Q: The target is a BON domain-containing protein from an Armatimonadota bacterium: MQSGDKDLARTVRKELSRRALDITEVQVSCVNGLVHLNGRVKPLPGRVGDFDAEMDSIQKSLRTNSHIREVIFEWQTPYQSTGDKMKKDAARK

The starting minibinder is: QARRLSPEEILARMREYERQNGPPSSEAEIDAFFAELTRGSDDEPFAEAMRLARSNARFYLQDQEDLDEEDAREMFEAAERVLELYLEFLAQQ

Modelled complex:
Amino acid sequence: MQSGDKDLARTVRKELSRRALDITEVQVSCVNGLVHLNGRVKPLPGRVGDFDAEMDSIQKSLRTNSHIREVIFEWQTPYQSTGDKMKKDAARK
Amino acid sequence: QARRLSPEEILARMREYERQNGPPSSEAEIDAFFAELTRGSDDEPFAEAMRLARSNARFYLQDQEDLDEEDAREMFEAAERVLELYLEFLAQQ
């Protein structure tokens, strides 16, 4: 039983749900402080202009969480450059 | 004759449901909640918004059978935000 991983996954889901995003196809899994974000993330209709800011906000929020060792972005985004930036930023030491 | 609900009426029904029943906390209760929001009306113009809000609510249930009270309230508030944003978008069309 990895109770800390379940609590971390719940926290990450809450952080995603607070944003103007379509997360219907997103999957979150956490193993030993490693957060895996899979599936597909999209902006809500009418909120496309906010998408890049929302992605930046998610990265900042997750980076400041002391229980997260690393975030692995495997999800698809509507803009390839946004997805590539998130993976690059998450890999920084 | 069925009539079209306004965004304000849908949100008022959400709040009244929560006042009378508390926030829904299981998959079955979430499905019943969203069915009640459009009872007695033509809900076709808002069907996509309702689908997205329901999916956001179900996102909280991943890997869980029922939500505790705090998570159920957070789920309810997130669903309300998604509906509010999407309904505002539709009203502008």

A: All structures and binding effects described here are computed predictions, not measurements.

Q: The binder's Met50, in helix 3, has no steady target contact, while its Phe89, in helix 4, rests on target Pro45 and Gly46. Might Met50Leu+Phe89Tyr make it a weaker binder?

A: Not weaker; it is predicted to be stronger, and becomes the running best. Tyr89 covers the same loop and Leu50 makes no steady contact, so the contacts leave the gain unexplained.

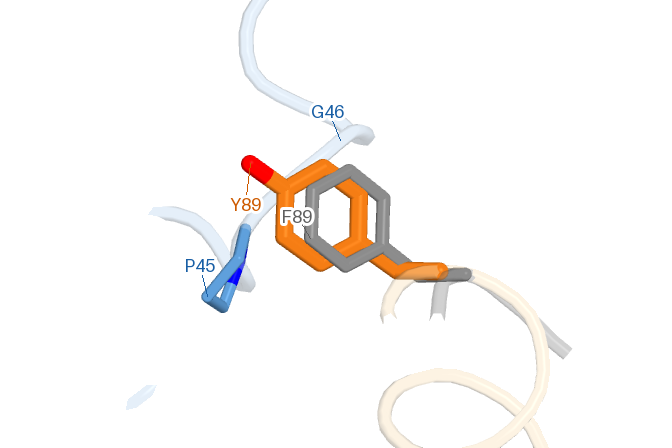
Phe89Tyr beside target Pro45 and Gly46, with the old side chain gray, the new one orange and target residues blue. Only one of the repeated predictions is pictured each time, with dashes for its possible hydrogen bonds; a bond that most other predictions lack is treated as absent in the text.

Q: In helix 3, Phe59 nestles among target Arg13, Leu16, Ile23, Val26 and Val28; in helix 4, Arg81 hydrogen-bonds to target Arg18's backbone. True or false: Phe59Tyr+Arg81Asn would cost binding.

A: True, the predicted loss is large. Asn81 keeps its bond. Tyr59 hydrogen-bonds to target Val26's backbone but leaves Leu16 and Val28, suggesting that a hydroxyl fits this greasy patch poorly.

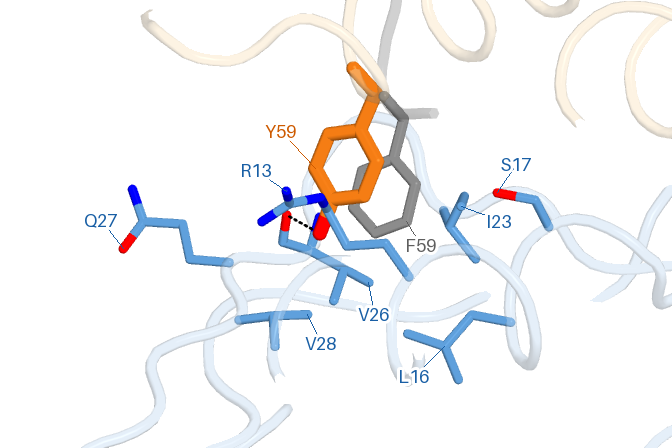
Phe59Tyr with target Arg13, Leu16, Ile23, Val26 and Val28.

Q: The binder's loop residue Gln64 hydrogen-bonds to target Arg10, and Glu74 in helix 4 forms a salt bridge with target Arg18. What is expected of Gln64Arg+Glu74Ala?

A: Likely impaired binding relative to the running best. Neither new residue holds a steady contact. Adding a positive charge and removing a negative one probably suits this basic surface badly.

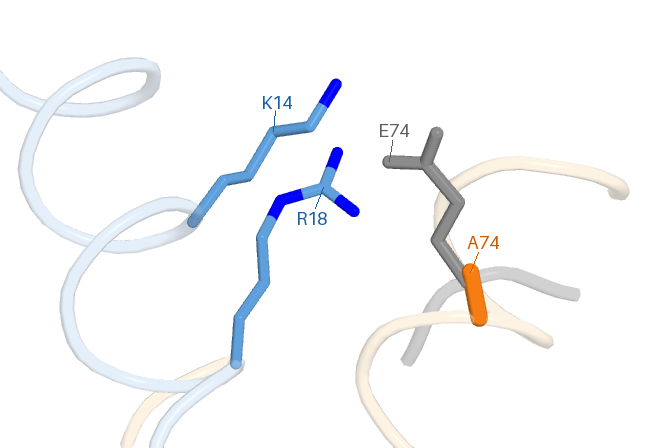
Glu74Ala near target Lys14 and Arg18.

Q: In helix 3, Arg54 has no steady partner and Ser55 lies against target Thr24. Is binding lower or higher after Arg54Lys+Ser55Ala?

A: Higher, by prediction, making this mutant the running best. Ala55 still meets target Thr24, and Lys54 has no steady partner. Alanine favors helices more than serine does, which may help, though neither edit is tested alone.

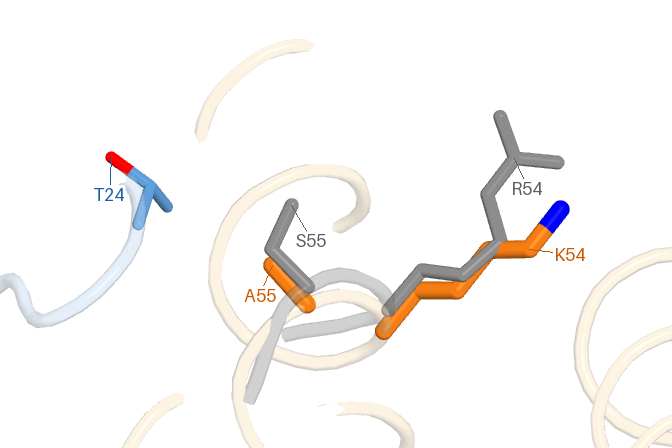
Ser55Ala and Arg54Lys near target Thr24.

Q: Asn56 in helix 3 touches target Ser17, and Tyr89 covers target Pro45 and Gly46. Would Asn56Gln+Tyr89Met weaken the binder?

A: Yes, much weaker binding is predicted. Gln56 hydrogen-bonds to target Ser17's backbone and reaches Ile23, while binder Gln64 loses target Arg10. Met89 keeps the loop contacts, but a flexible chain may cover proline less well than a flat ring.

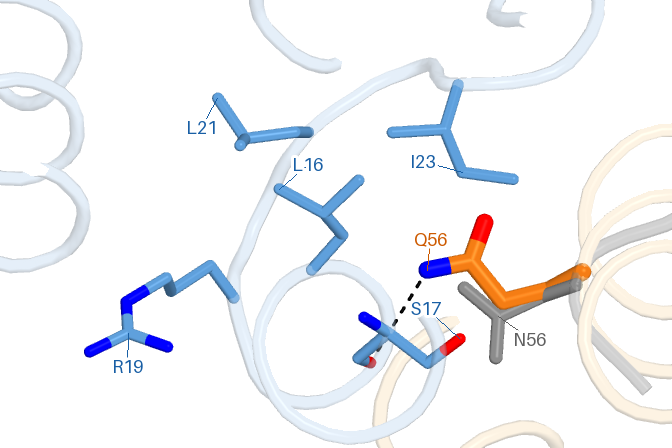
Asn56Gln near target Ser17 and Ile23.

Q: Ala78 in helix 4 only grazes target Ser17. True or false: Ala78Ser+Tyr89Asn, which also replaces the ring over target Pro45, would cost binding.

A: True, the predicted cost is heavy. No reliable bound arrangement emerges, so new contacts cannot be read. Losing the ring is a plausible cause, although Ser78 may contribute.

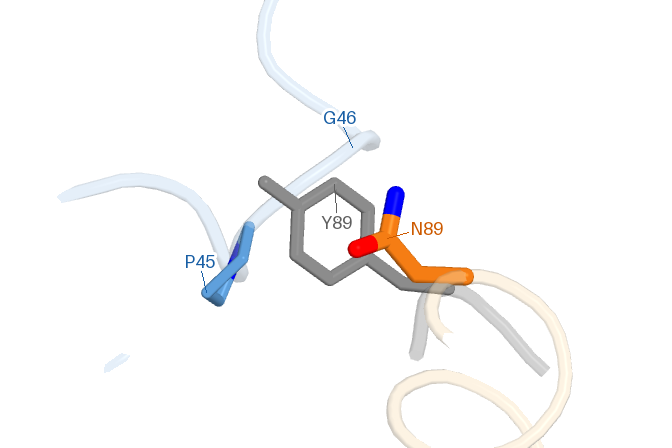
Tyr89Asn, laid onto the earlier design's pose, beside target Pro45 and Gly46.

Q: Tyr60 in helix 3 leans on target Lys14 and Ser17, close to where Ala78 grazes the target. What is the expected outcome of Tyr60His+Ala78His?

A: Likely severely impaired. His60 only brushes target Arg13 and Ser17, while His78 hydrogen-bonds to Ser17's backbone and touches Ile23. The bulkier residue at 78 may crowd the interface despite its added contacts.

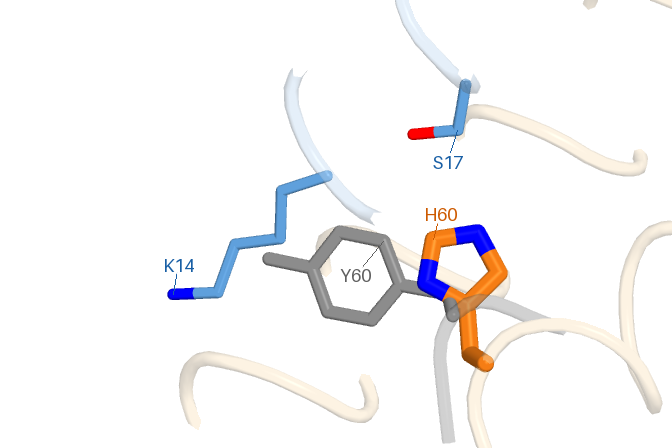
Tyr60His beside target Lys14 and Ser17.

Q: Phe59 sits in the patch around target Leu16, Ile23 and Val26, with Tyr60 against target Lys14 and Ser17. Is binding lower or higher after Phe59Leu+Tyr60Phe?

A: Far lower, in the prediction. Leu59 retains only target Ile23, and Phe60 only Ser17. Leucine is hydrophobic but probably too small to fill the space that phenylalanine occupies.

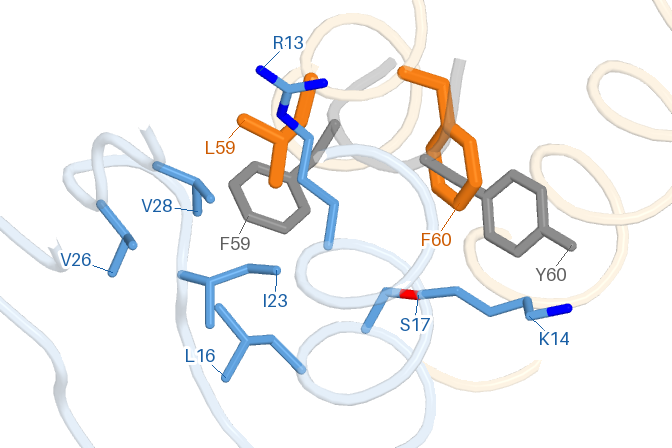
Phe59Leu and Tyr60Phe with target Arg13, Lys14, Leu16, Ser17, Ile23 and Val26.

Q: Asn56 touches target Ser17, and Glu74 pairs with target Arg18. Does Asn56Tyr+Glu74Asp make a weaker binder?

A: Yes, a far weaker one is predicted. Tyr56 spreads over target Ser17, Ile23 and Thr24 and hydrogen-bonds to Leu21's backbone; Asp74 switches to target Lys14. Binder Phe59 loses target Leu16 and Gln64 loses Arg10, so the new ring may displace its neighbors.

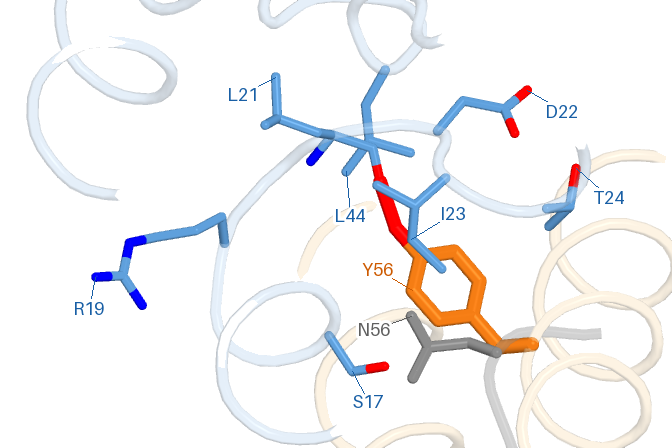
Asn56Tyr among target Ser17, Leu21, Ile23 and Thr24.

Q: The loop residue Asp63 skims target Lys6 and Arg13, and Leu85 in helix 4 rests on target Leu44. True or false: Asp63Asn+Leu85Phe would cost binding.

A: True, a large loss is computed. Asn63 has no steady contact. Phe85 reaches target Ala20, Leu44 and Arg47, but binder Val82 loses Leu44. Either the lost negative charge or the extra bulk could be responsible.

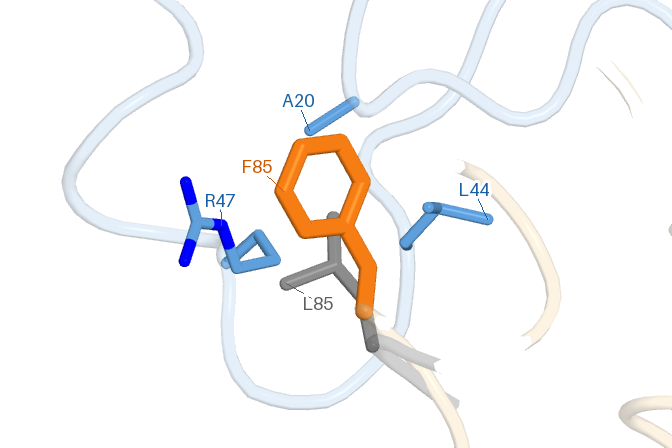
Leu85Phe with target Ala20, Leu44 and Arg47.

Q: Gln64 hydrogen-bonds to target Arg10, and Val82 in helix 4 touches target Leu44. How is Gln64Ala+Val82Thr expected to compare with the running best?

A: Likely much impaired. Ala64 hardly reaches target Arg10, and Thr82 stays on Leu44. Threonine resembles valine in shape but brings a hydroxyl to a nonpolar contact, which may compound the lost hydrogen bond.

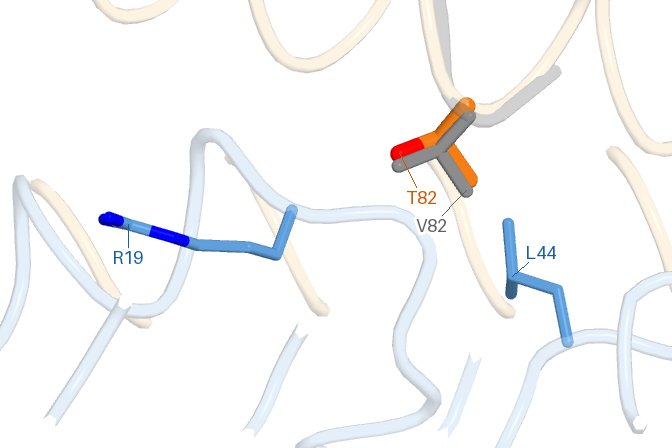
Val82Thr near target Arg19 and Leu44.

Q: With Asn56 against target Ser17 and Asp63 skimming target Lys6 and Arg13, is binding lower or higher after Asn56Tyr+Asp63Tyr?

A: Predicted binding is much lower. Tyr63 lies against target Arg13, which binder Gln62 lets go. Tyr56 again bonds to target Leu21's backbone, and binder Phe59 again loses target Leu16. That repetition suggests a ring at 56 disturbs the hydrophobic patch.

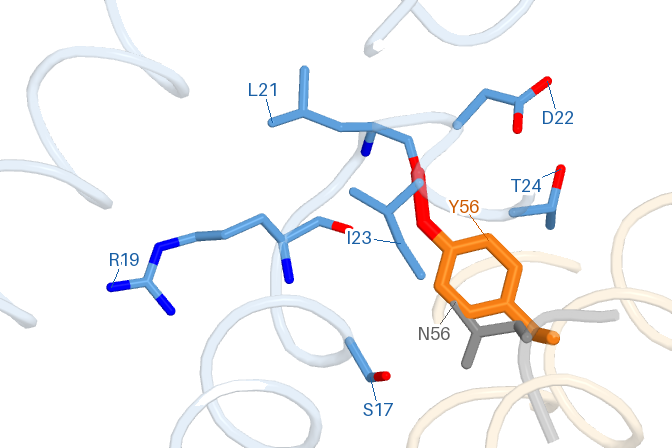
Asn56Tyr near target Ser17, Leu21, Ile23 and Thr24.

Q: Gln64 hydrogen-bonds to target Arg10, and Asp71 in helix 4 forms a salt bridge with target Lys14. Might Gln64Glu+Asp71Gln weaken binding?

A: Yes, it is modelled as weaker. Glu64 finds no steady partner, and Gln71 touches target Arg10 while binder Glu74 takes over Lys14. Net charge is unchanged, so where the acid sits seems to matter.

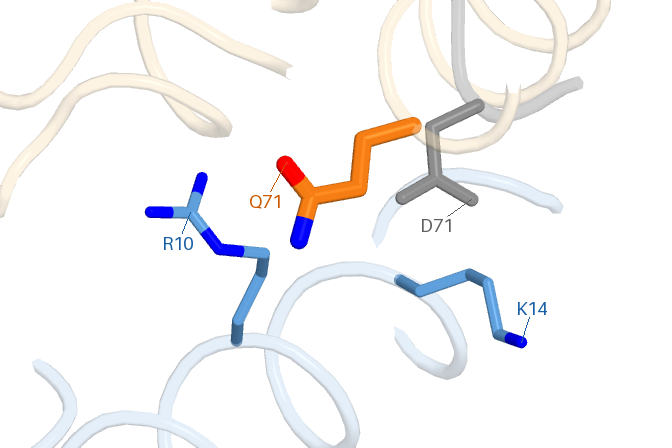
Asp71Gln with target Arg10 and Lys14.

Q: Tyr60 leans on target Lys14 and Ser17, and Tyr89 on target Pro45 and Gly46. True or false: Tyr60Asp+Tyr89Trp would cost binding.

A: False; binding is predicted to stay about the same, and the running best stands. Asp60 forms a salt bridge with target Arg10 and a hydrogen bond with Ser17, perhaps compensating for the lost ring. Trp89 keeps an aromatic face on the loop.

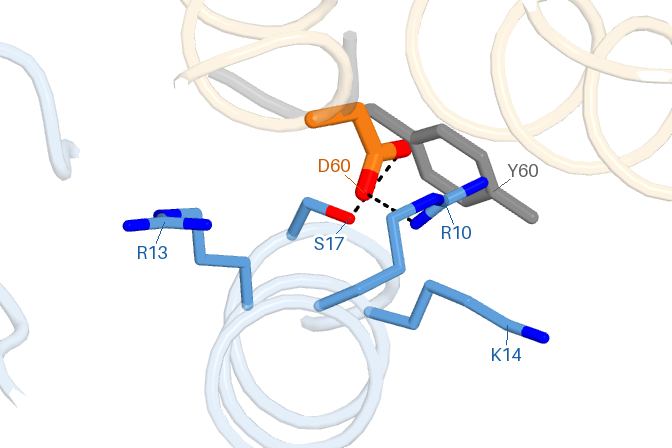
Tyr60Asp among target Arg10, Arg13, Lys14 and Ser17.

Q: Phe59 fills the patch around target Leu16, Ile23 and Val26, and Asp71 pairs with target Lys14. What binding is expected from Phe59Asn+Asp71Val?

A: Likely greatly impaired, with no dependable placement on the target. The mutant gives up both a large hydrophobic side chain and a complementary charge, and their shares cannot be separated.

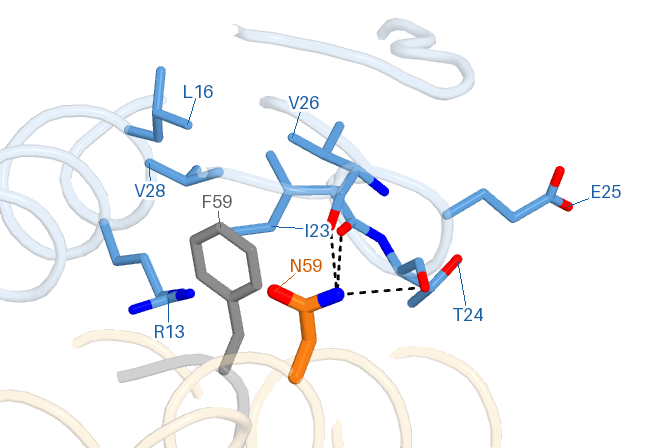
Phe59Asn with target Arg13, Leu16, Ile23, Val26 and Val28.

Q: In helix 3, Arg51 brushes target Thr24 and Asn56 touches target Ser17. Is binding lower or higher after Arg51Asn+Asn56Gln?

A: Lower, as computed. Asn51 has no steady contact. Gln56 bonds to target Ser17's backbone and touches Ile23, while binder Val82 loses target Leu44. Every mutant enlarging position 56 fares worse, hinting that room there is limited.

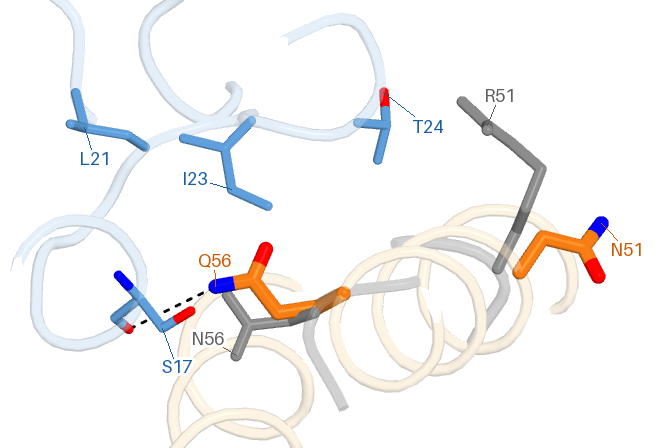
Asn56Gln and Arg51Asn near target Ser17, Ile23 and Thr24.

Q: Neither Ser41, in a binder loop, nor Leu61, in helix 3, steadily touches the target. Would Ser41Val+Leu61Met make a weaker binder?

A: No, a stronger one is predicted, and it becomes the running best. Neither new residue makes steady contact, and binder Gln62 and Gln64 lose hydrogen bonds to target Arg13 and Arg10. The contacts do not explain the gain; an effect on the binder's own fold is possible.

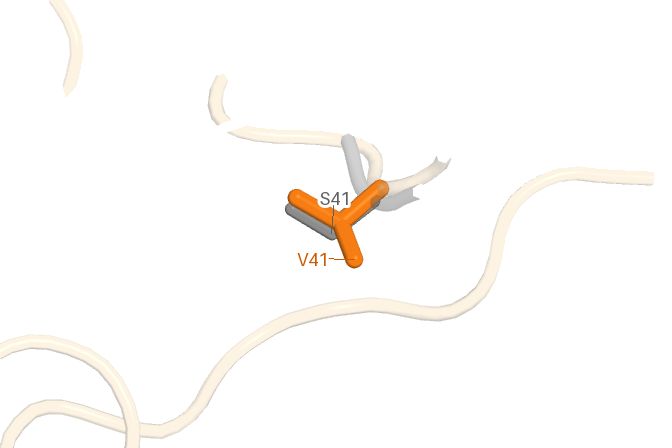
Ser41Val, with no target residue close enough to be drawn.

Q: In helix 4, Glu88 just reaches target Arg47, and Tyr89 covers target Pro45 and Gly46. True or false: Glu88Ser+Tyr89Phe would cost binding.

A: False; predicted binding is about equal, so the running best stays. Ser88 has no steady contact, binder Leu85 picks up target Arg47, and Phe89 covers the same loop. The tyrosine hydroxyl appears dispensable.

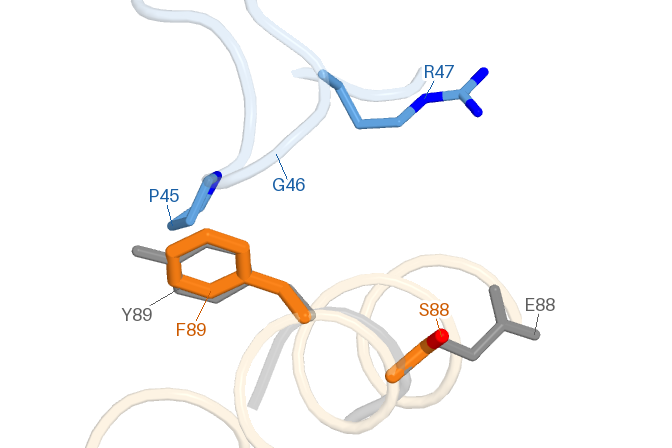
Tyr89Phe and Glu88Ser near target Pro45, Gly46 and Arg47.

Q: Which design is best overall?

A: The one carrying Ser41Val+Met50Leu+Arg54Lys+Ser55Ala+Leu61Met+Phe89Tyr. It has a confidently modelled interface and is predicted to bind far better than the start.

Its sequence is: QARRLSPEEILARMREYERQNGPPSSEAEIDAFFAELTRGVDDEPFAEALRLAKANARFYMQDQEDLDEEDAREMFEAAERVLELYLEYLAQQ

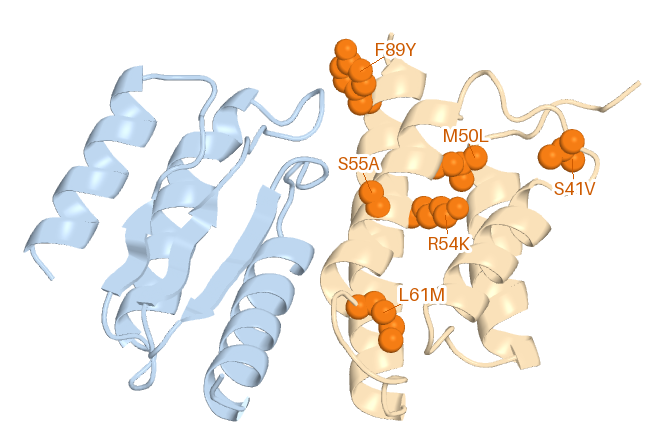
The whole final complex, with the target pale blue, the binder pale orange and side chains that differ from the start as orange spheres.

Q: What does this target want from a binder?

A: The edits all come in pairs, so preferences at single positions are inferences. The predictions favor phenylalanine at binder position 59, against target Arg13, Leu16, Ile23, Val26 and Val28, with compact Asn56 beside target Ser17. At the target's Leu44–Gly46 loop, they favor nonpolar Val82 and Leu85, with Tyr86 and an aromatic ring at 89 over target Pro45.

Along the target's basic helix, they favor keeping binder Asp63 by Arg13, Gln64 by Arg10, Asp71 by Lys14 and Glu74 nearby. Position 60 accepts tyrosine or, at least alongside Trp89, aspartate.

They disfavor smaller or more polar residues at 59, extra bulk at 56, replacing Ala78, losing the ring at 89 and stripping acids from the face that meets the basic helix. Added contacts alone are a poor guide: the predicted gains come from modest edits at the interface's edge or away from it, with the central contacts preserved.